The target is ferredoxin from Actinomycetes: MARWSLEVDRDTCVGSGMCVSIAPDHFRLDAGTAEPVDGSVDPDDAVLEAAESCPMEAILVRDAAGERLAPEL

The starting antibody Fv, numbered sequentially along its heavy (H:) and light (L:) chains, is: VH: QVQLQQSGAELVKPGASVKLSCTPSGFTSNRYTIQWVKQRPEQGLEWIGRILPIKGTTKYDPKFQGKATITADTSSNTAYLQLSSLTSEDTAVYYCASMRLEYGESFDLAYWGQGTTVTVSS VL: DIEMTQSPSSLGVSVGEKVTMSCKSSQNSLYDILGRYPFAWYQQKPGQSPKLLIYWASTRESGVPDRFTGTGSGTDFTLTISSVKAEDLAVYYCQQNRGNRYTFGAGTKLELK

Modelled complex:
């Protein structure tokens, strides 16, 4: 299965730690902010949910072709 | 202290459009969201949609697609709700609301404007 | 689409009574690794804007008296007022947020008997 890319603007999603709570296998706290565990991930709905739930739209998920999967525009 | 100041009451005719405003103050940065909520007379709260002003991105409840257009003007620090093709079903109080964005806070609506009454009458 | 079913729609009470109202979600809101659900309760008194009362399902907003208690998990949530005061007469709304979308229950109106 083709892997997704995962990017995080570390300033916004960590306001509540919600991305770590939604997708604990894919995000960790580092120095009080969230970052991806790995910028290349197997497809996982929890990653999409974390991206869609961030009020600052700080999490960007793309498919293997580079098309945005989340957050939806 | 965060405050959301809304524009004044509107009396409009069916078929017209109206544009309501919400001007926040007291946020420590430009990184906030503005939510719009409708409440018909003696009825409950309905979430219309939201905007993230720094990106200009919006989300809408499906039932307000085509009825509501949410915009923001970052130069005036103001969010807007435009309602089109007004009918008696659009007579309501419209609130703007926002969340706290500090670490550990929920994304629930801690701040509310005073509401803007829109009356659609023939 | 998330649906929020709030019951009862109205409730007559006397000052000093214990009151319980419920809110049920059509789908589980979030996993709860920290035991926190994005469920909120709002109080709206006549002529006023809604006021956030409870968030994370059970955390009281600053200034909210301890007679207000939120409980629940998964899809079933409850607001309890341990001893109603006259100032508590209002409509209470539950709310779930998910994916930057908000859904309100229809409200429970608390009235004096």
């Amino acid at each position: 299965m083709a892997r997704w890319s995962l990017e995080v603007d570390r300033d916004t999603c960590v306001g509540s730690g919600m991305c770590v709570s939604i997708a604990p296998d894919h995000f960790r706290l580092d120095a009080g902010t969230a970052e991806p565990v790995d910028g290349s991930v197997d497809p996982d709905d929890a990653v999409l949910e974390a991206a869609e739930s961030c009020p600052m739209e700080a999490i960007l998920v793309r498919d293997a072709a580079g098309e945005r999967l989340a957050p939806e525009l | 202290q965060v405050q959301l100041q809304q524009s004044g009451a509107e009396l409009v005719k069916p078929g017209a459009s109206v544009k309501l405003s919400c001007t926040p103050s007291g946020f420590t940065s430009n990184r906030y969201t503005i939510q719009w909520v409708k409440q018909r007379p003696e009825q409950g709260l309905e979430w219309i949609g939201r905007i993230l002003p720094i990106k200009g991105t919006t989300k809408y409840d499906p039932k307000f697609q085509g009825k509501a257009t949410i915009t923001a003007d970052t130069s005036s620090n103001t969010a807007y709700l435009q309602l089109s093709s007004l009918t008696s079903e659009d007579t309501a109080v419209y609130y703007c609301a926002s969340m706290r964005l500090e670490y550990g806070e929920s994304f629930d609506l801690a701040y509310w404007g005073q509401g803007t009454t829109v009356t659609v009458s023939s | 689409d998330i649906e929020m079913t709030q019951s009862p729609s109205s409730l007559g009470v006397s000052v000093g009574e214990k009151v319980t109202m419920s809110c049920k979600s059509s789908q589980n809101s979030l996993y709860d690794i920290l035991g926190r659900y994005p469920f909120a309760w709002y109080q709206q008194k006549p002529g006023q804007s809604p006021k956030l009362l409870i968030y994370w399902a059970s955390t009281r907003e600053s200034g909210v008296p301890d007679r207000f208690t939120g409980t629940g998990s998964g899809t079933d949530f409850t607001l309890t007022i341990s001893s109603v005061k006259a100032e508590d007469l209002a409509v209470y709304y539950c709310q779930q947020n998910r994916g930057n979308r908000y859904t309100f229950g229809a409200g429970t109106k608390l009235e004096l008997k």

All structures and binding outcomes here are predictions from a modeled interface, not measurements.

The first mutant, H:Leu52Lys, replaces a CDR-H2 leucine that rests against target Met56 and Glu57. In silico, its affinity falls far below that of the starting design, which remains the current lead. The model cannot place the mutant reliably, so there are no new contacts to read. Possibly a charge is too costly in this snug spot, even beside a glutamate.

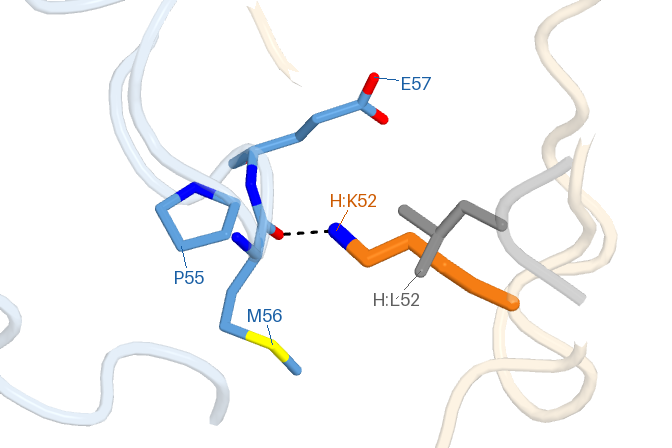
H:Leu52Lys is shown with the old side chain in gray, the new one in orange, and target Pro55, Met56 and Glu57 in blue. Here and below, any dashes link polar atoms that lie close in one sampled model; the text goes by what most predictions agree on, which may be fewer bonds.

L:Gly99Leu adds a side chain where CDR-L3 only grazes target Glu52 and Ser53. Predicted binding stays level, and the glycine is retained. The leucine does reach target Glu49 and Glu52, but a hydrocarbon laid against acidic residues probably earns little.

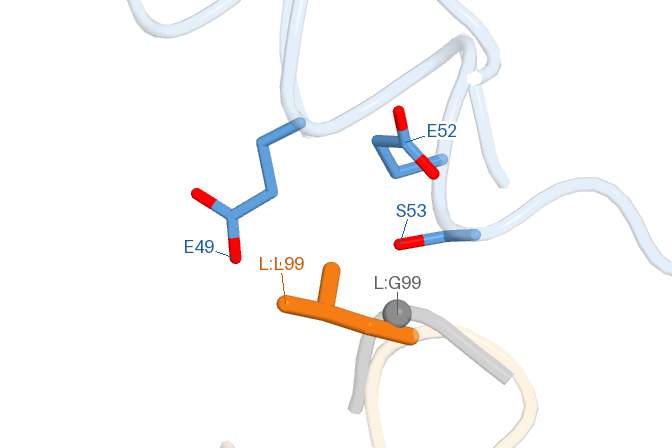
L:Gly99Leu is shown with target Glu49, Glu52 and Ser53.

H:Tyr32Phe + H:Thr57Val + L:Tyr31Asp alters three loops. H:Tyr32 in CDR-H1 brushes target Met56, H:Thr57 in CDR-H2 hydrogen-bonds to target Glu57, and L:Tyr31 in CDR-L1 lies against target Ile22. This mutant is dropped, as it is predicted to bind worse. Phenylalanine stays marginal, valine cannot make the hydrogen bond, and aspartate leaves target Ile22 for the fringe of the like-charged Glu49. Either loss could outweigh a new salt bridge from H:Lys55 to target Asp9.

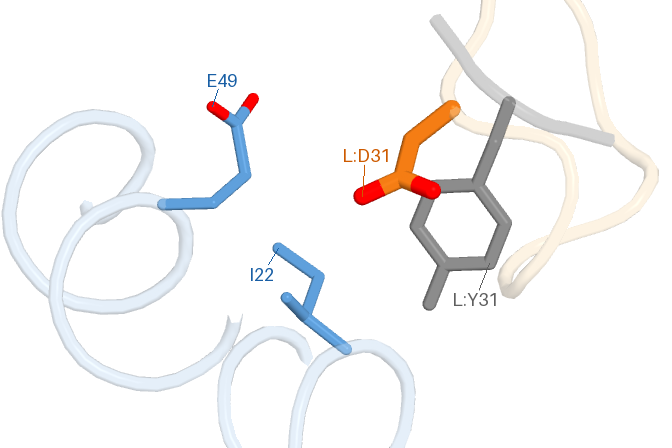
L:Tyr31Asp is shown with target Ile22 and Glu49, with the old binder overlaid on the new pose.

In H:Arg31Phe + H:Tyr103His, the outgoing CDR-H1 arginine hydrogen-bonds to the target's Asp11 backbone and touches its Thr12, while the CDR-H3 tyrosine covers target Gly15. Taken together, the mutations appear binding-neutral in the model and are not kept. Phenylalanine spreads over target Thr12, Val14 and Met56, and histidine finds no lasting partner. The added nonpolar contact may roughly repay what is lost.

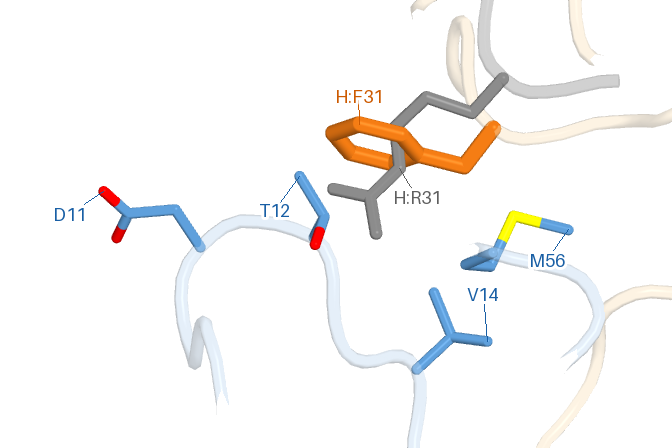
H:Arg31Phe is shown with target Asp11, Thr12, Val14 and Met56.

H:Arg31His changes only that arginine, with its contacts to target Asp11 and Thr12. Computed affinity is on par with the current lead, which stands. Histidine still touches target Thr12 but lacks the hydrogen bond, suggesting that arginine gains little from it.

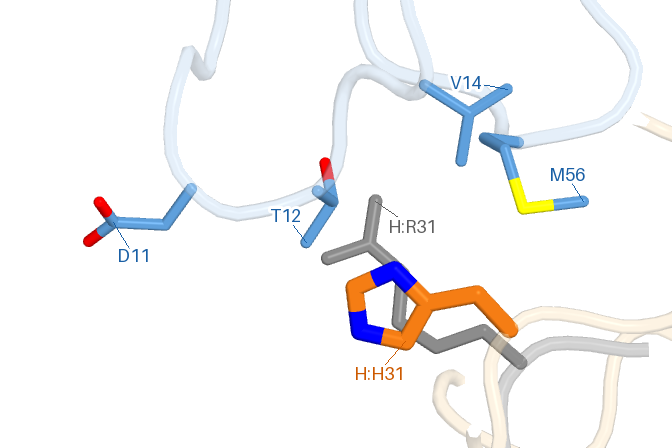
H:Arg31His is shown with target Asp11, Thr12, Val14 and Met56.

H:Arg31Lys + H:Thr57His + H:Arg100Asp replaces the same arginine, the threonine bonded to target Glu57, and a CDR-H3 arginine with no stable target contact. Predicted binding rises, and this mutant becomes the current lead. H:Lys31 keeps the old contacts and adds target Met56, while H:His57 preserves the hydrogen bond and reaches target Leu73. Salt bridges also form from H:Lys55 to target Asp9 and from H:Lys59 to target Glu57. H:Asp100 stays off the target, and CDR-H3 sheds some packing. Better pairing with the acidic surface may explain the gain, but no single mutation can be credited.

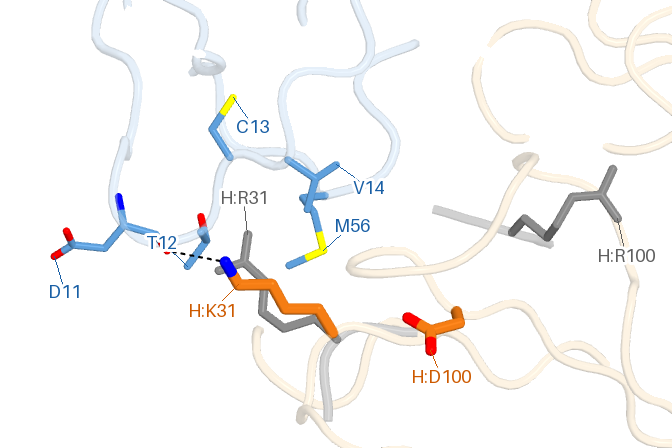
H:Arg31Lys and H:Arg100Asp are shown with target Asp11, Thr12, Val14 and Met56.

H:Lys55Phe + L:Gly99Asn exchanges the CDR-H2 lysine that engages target Asp9 and Thr12, and the glycine near target Glu52 and Ser53. The mutant is set aside, with weaker predicted binding. Phenylalanine retains target Thr12, and asparagine contacts target Glu52 and hydrogen-bonds to target Ser53. However, the bridge to target Asp9 disappears, as does that from H:Lys59 to target Glu57, and these charge pairs are plausibly worth more.

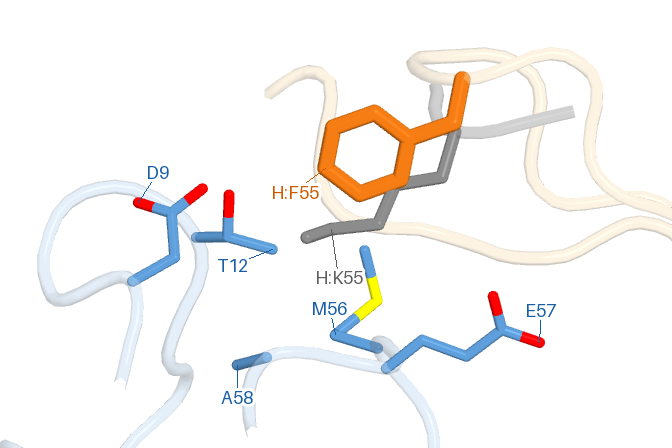
H:Lys55Phe is shown with target Asp9, Thr12 and Glu57.

H:Lys31Arg + L:Tyr31Lys replaces the lysine touching target Asp11, Thr12 and Met56, and a tyrosine that now has a backbone hydrogen bond to target Ser21. As a pair, the mutations look neutral for predicted binding, so the current lead is unchanged. Arginine adds the target's Val14 and a bond to its Thr12 backbone. L:Lys31 keeps the bond to target Ser21 and L:Asp32 gains one, while L:Leu30 leaves target Met18. The mutations may each do little, or they may cancel.

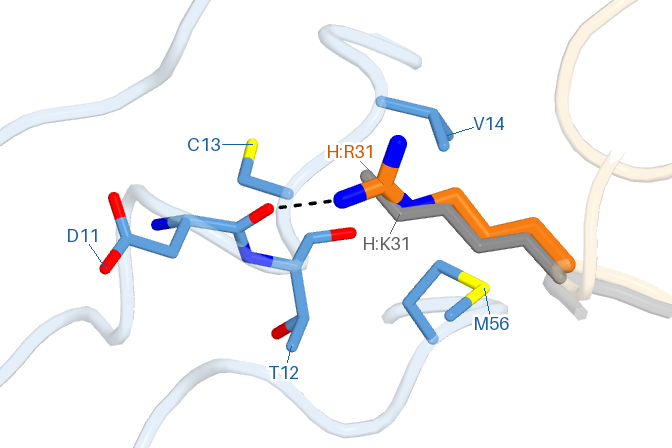
H:Lys31Arg is shown with target Asp11, Thr12, Val14 and Met56.

H:Lys31Arg + H:His57Thr reverts that same lysine and the histidine that engages target Glu57 and Leu73. In silico, affinity declines relative to the current lead, and both reversions are discarded. Threonine still hydrogen-bonds to target Glu57, but the ring's packing is gone, along with the H:Lys59 bridge to that glutamate. Arginine trades target Thr12 for Val14. Since only H:Arg100Asp now differs from the start, it seems insufficient for the earlier gain.

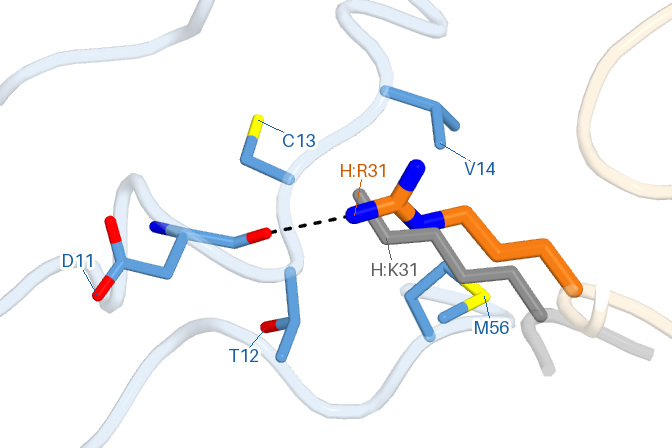
H:Lys31Arg is shown with target Asp11, Thr12, Cys13, Val14 and Met56.

H:Lys55Thr shortens the side chain that pairs with target Asp9 and leans on target Thr12. Modeled binding drops, so lysine stays. Threonine holds no consistent contact, and H:Lys59 again loses target Glu57. Extra packing elsewhere does not compensate, which suggests that this position needs reach and positive charge.

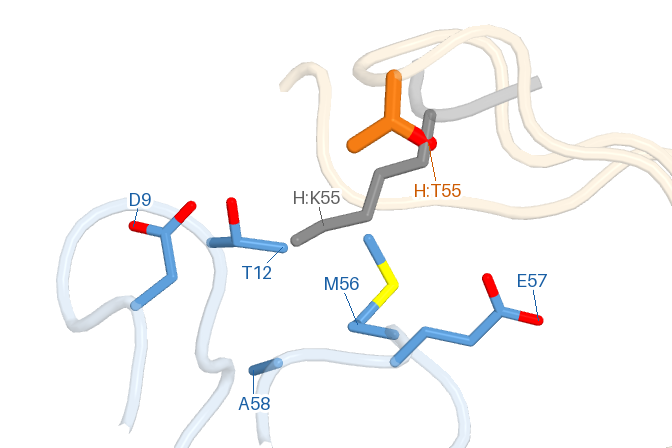
H:Lys55Thr is shown with target Asp9, Thr12 and Glu57.

L:Tyr31Lys, now alone, replaces the tyrosine whose backbone bonds to target Ser21. This one is a keeper, predicted to bind better, and becomes the current lead. The bond persists, L:Asp32 adds another to target Ser21, and L:Leu30 loses target Met18. Lysine forms no salt bridge, so it may help through loop positioning or general attraction to an acidic target. The earlier neutral pair differs only by H:Lys31Arg, implying that arginine there offsets the benefit.

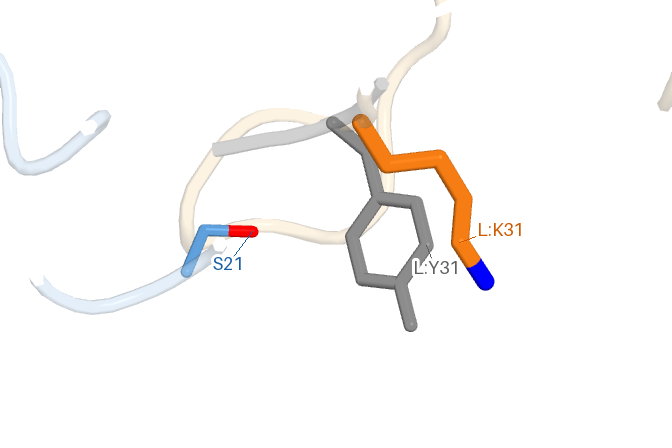
L:Tyr31Lys is shown with target Ser21.

L:Leu30His + L:Asp32Phe changes that lysine's neighbors, a leucine against target Ile22 and Glu49 and an aspartate with a backbone bond to target Ser21. Together, they appear to disfavor binding strongly in the model and are rejected. Neither new residue settles on the target, and L:Lys31 also loses target Ser21. Even H:Arg50 and H:Lys59 lose hydrogen bonds to the target backbone, so disturbing CDR-L1 may shift the whole interface.

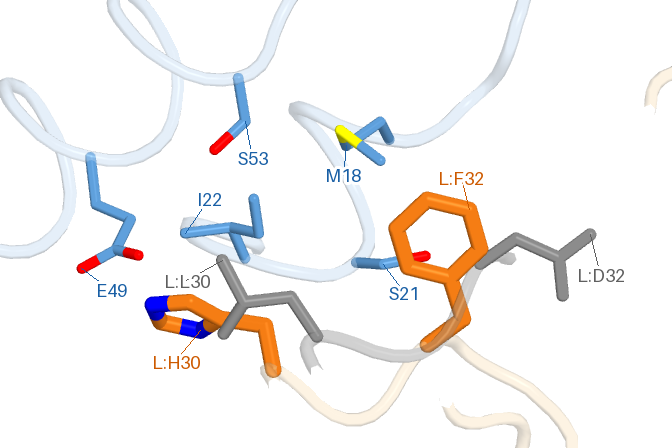
L:Leu30His and L:Asp32Phe are shown with target Met18, Ser21, Ile22 and Glu49.

H:Lys55Arg + L:Lys31Ile replaces the lysine paired with target Asp9 and the one bonded to target Ser21. Computed affinity falls below the current lead, so both lysines remain. Arginine keeps the salt bridge and adds hydrogen bonds to the target's Thr12 and Glu57 backbone, isoleucine keeps the backbone bond, and H:Arg50 loses its bond to target Pro55. These contacts do not clearly explain the decline, though the charge removed from CDR-L1 may matter.

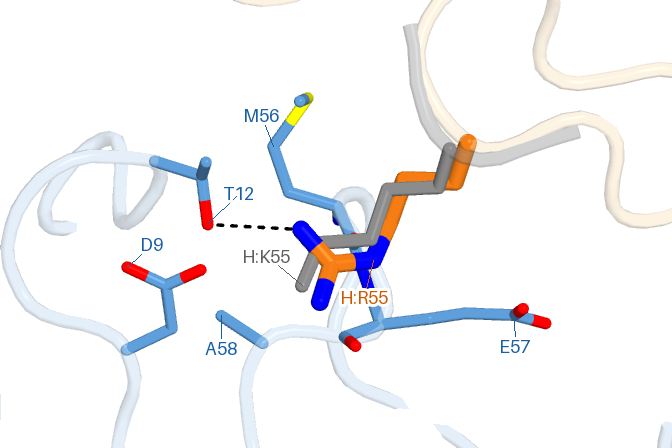
H:Lys55Arg is shown with target Asp9, Thr12 and Glu57.

H:Lys55Thr + L:Leu30Phe + L:Gly99Asn changes the partner of target Asp9, the leucine on target Ile22 and Glu49, and the glycine skirting target Glu52 and Ser53. Binding is predicted to drop, and none is carried forward. Threonine again disengages, phenylalanine matches the leucine's contacts, and asparagine remains peripheral. Lost salt bridges are the likely cost, including those from H:Lys59 to target Glu57 and from L:Arg98 to target Glu49.

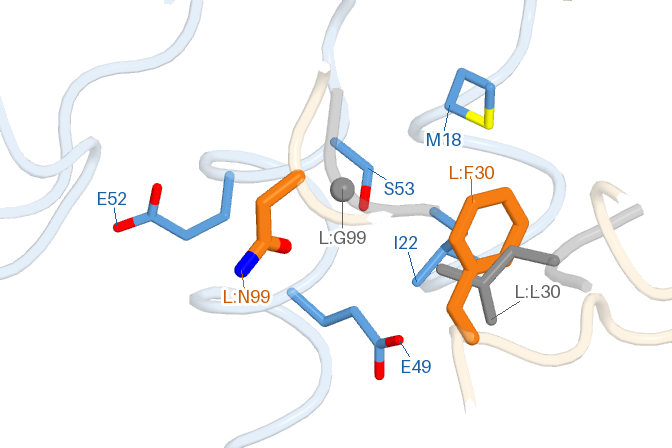
L:Leu30Phe and L:Gly99Asn are shown with target Ile22, Glu49, Glu52 and Ser53.

H:Phe107Leu + L:Pro38Val replaces a CDR-H3 ring lying on target Ser16 and Pro55, and a CDR-L1 proline with no regular target contact. The mutant is kept as the current lead, with stronger predicted binding. H:Leu107 retains target Pro55, and both new side chains meet target Met18, as does L:Leu30. Aliphatic groups probably fit well around the flexible methionine, although the two mutations' contributions cannot be separated.

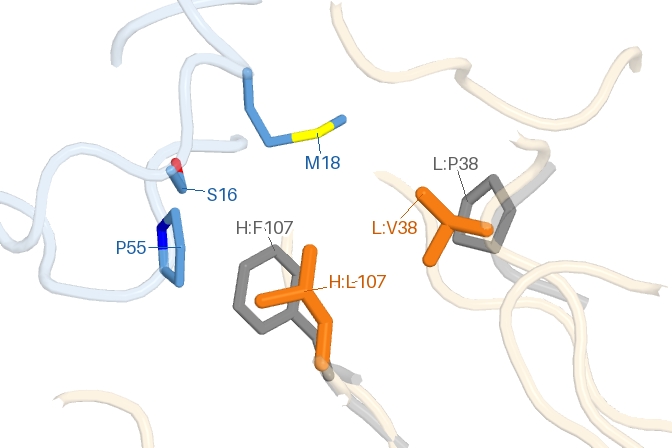
H:Phe107Leu and L:Pro38Val are shown with target Ser16, Met18 and Pro55.

H:Leu101Asp + L:Asn100Asp changes a CDR-H3 leucine covering target Pro55 and Met56, and a CDR-L3 asparagine that hydrogen-bonds to the backbone of target Glu52 and Cys54. In combination, they appear to weaken modeled binding greatly and are not adopted. H:Asp101 comes away from the target, while L:Asp100 loses the hydrogen bonds and sits near the like charge of target Glu52. H:Lys55 also loses target Asp9. Lost nonpolar cover, a missing amide donor and repulsion could all contribute.

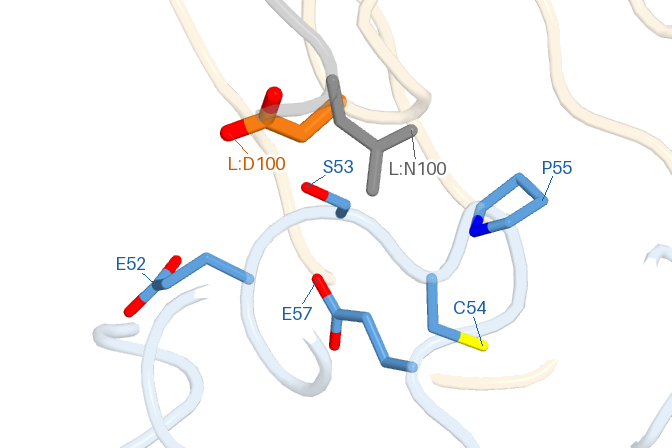
L:Asn100Asp is shown with target Glu52, Cys54 and Pro55.

The best design overall carries H:Arg31Lys + H:Thr57His + H:Arg100Asp + H:Phe107Leu + L:Tyr31Lys + L:Pro38Val. Its interface is modeled with confidence, and it is predicted to bind far better than the start.

Its sequence is: VH: QVQLQQSGAELVKPGASVKLSCTPSGFTSNKYTIQWVKQRPEQGLEWIGRILPIKGHTKYDPKFQGKATITADTSSNTAYLQLSSLTSEDTAVYYCASMDLEYGESLDLAYWGQGTTVTVSS VL: DIEMTQSPSSLGVSVGEKVTMSCKSSQNSLKDILGRYVFAWYQQKPGQSPKLLIYWASTRESGVPDRFTGTGSGTDFTLTISSVKAEDLAVYYCQQNRGNRYTFGAGTKLELK

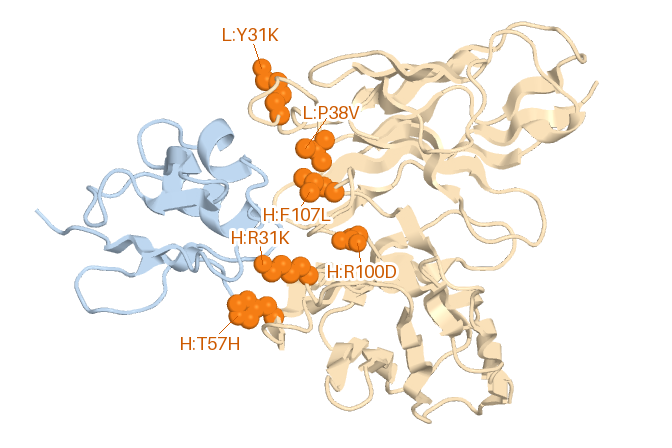
The final complex is shown with the target in pale blue, the binder in pale orange and the side chains that differ from the start as orange spheres.

Against this ferredoxin, the predictions favor aliphatic cover for the nonpolar patches and positive charge facing the acidic residues. H:Leu52, H:Leu101 and H:Leu107 together cover target Pro55 and Met56, while H:Leu107, L:Leu30 and L:Val38 gather around target Met18. The salt bridges run from H:Lys55 to target Asp9, H:Arg50 to target Glu57, H:Lys59 to target Glu52 and Glu57, and L:Arg98 to target Glu49.

The models also favor lysine at both H:31 and L:31, and a CDR-L1 backbone placed to bond with target Ser21. Histidine at H:57 and an amide donor at L:100 look preferable too, though that evidence comes from combined mutations.

The predictions argue against putting charge in place of the contacting leucines, an acid beside target Glu52 or a neutral residue at H:55, and against placing rings at L:30 and L:32 together. Extra contact alone is a poor guide, since no mutant that enlarges L:Gly99 or puts a ring at H:31 improves predicted binding.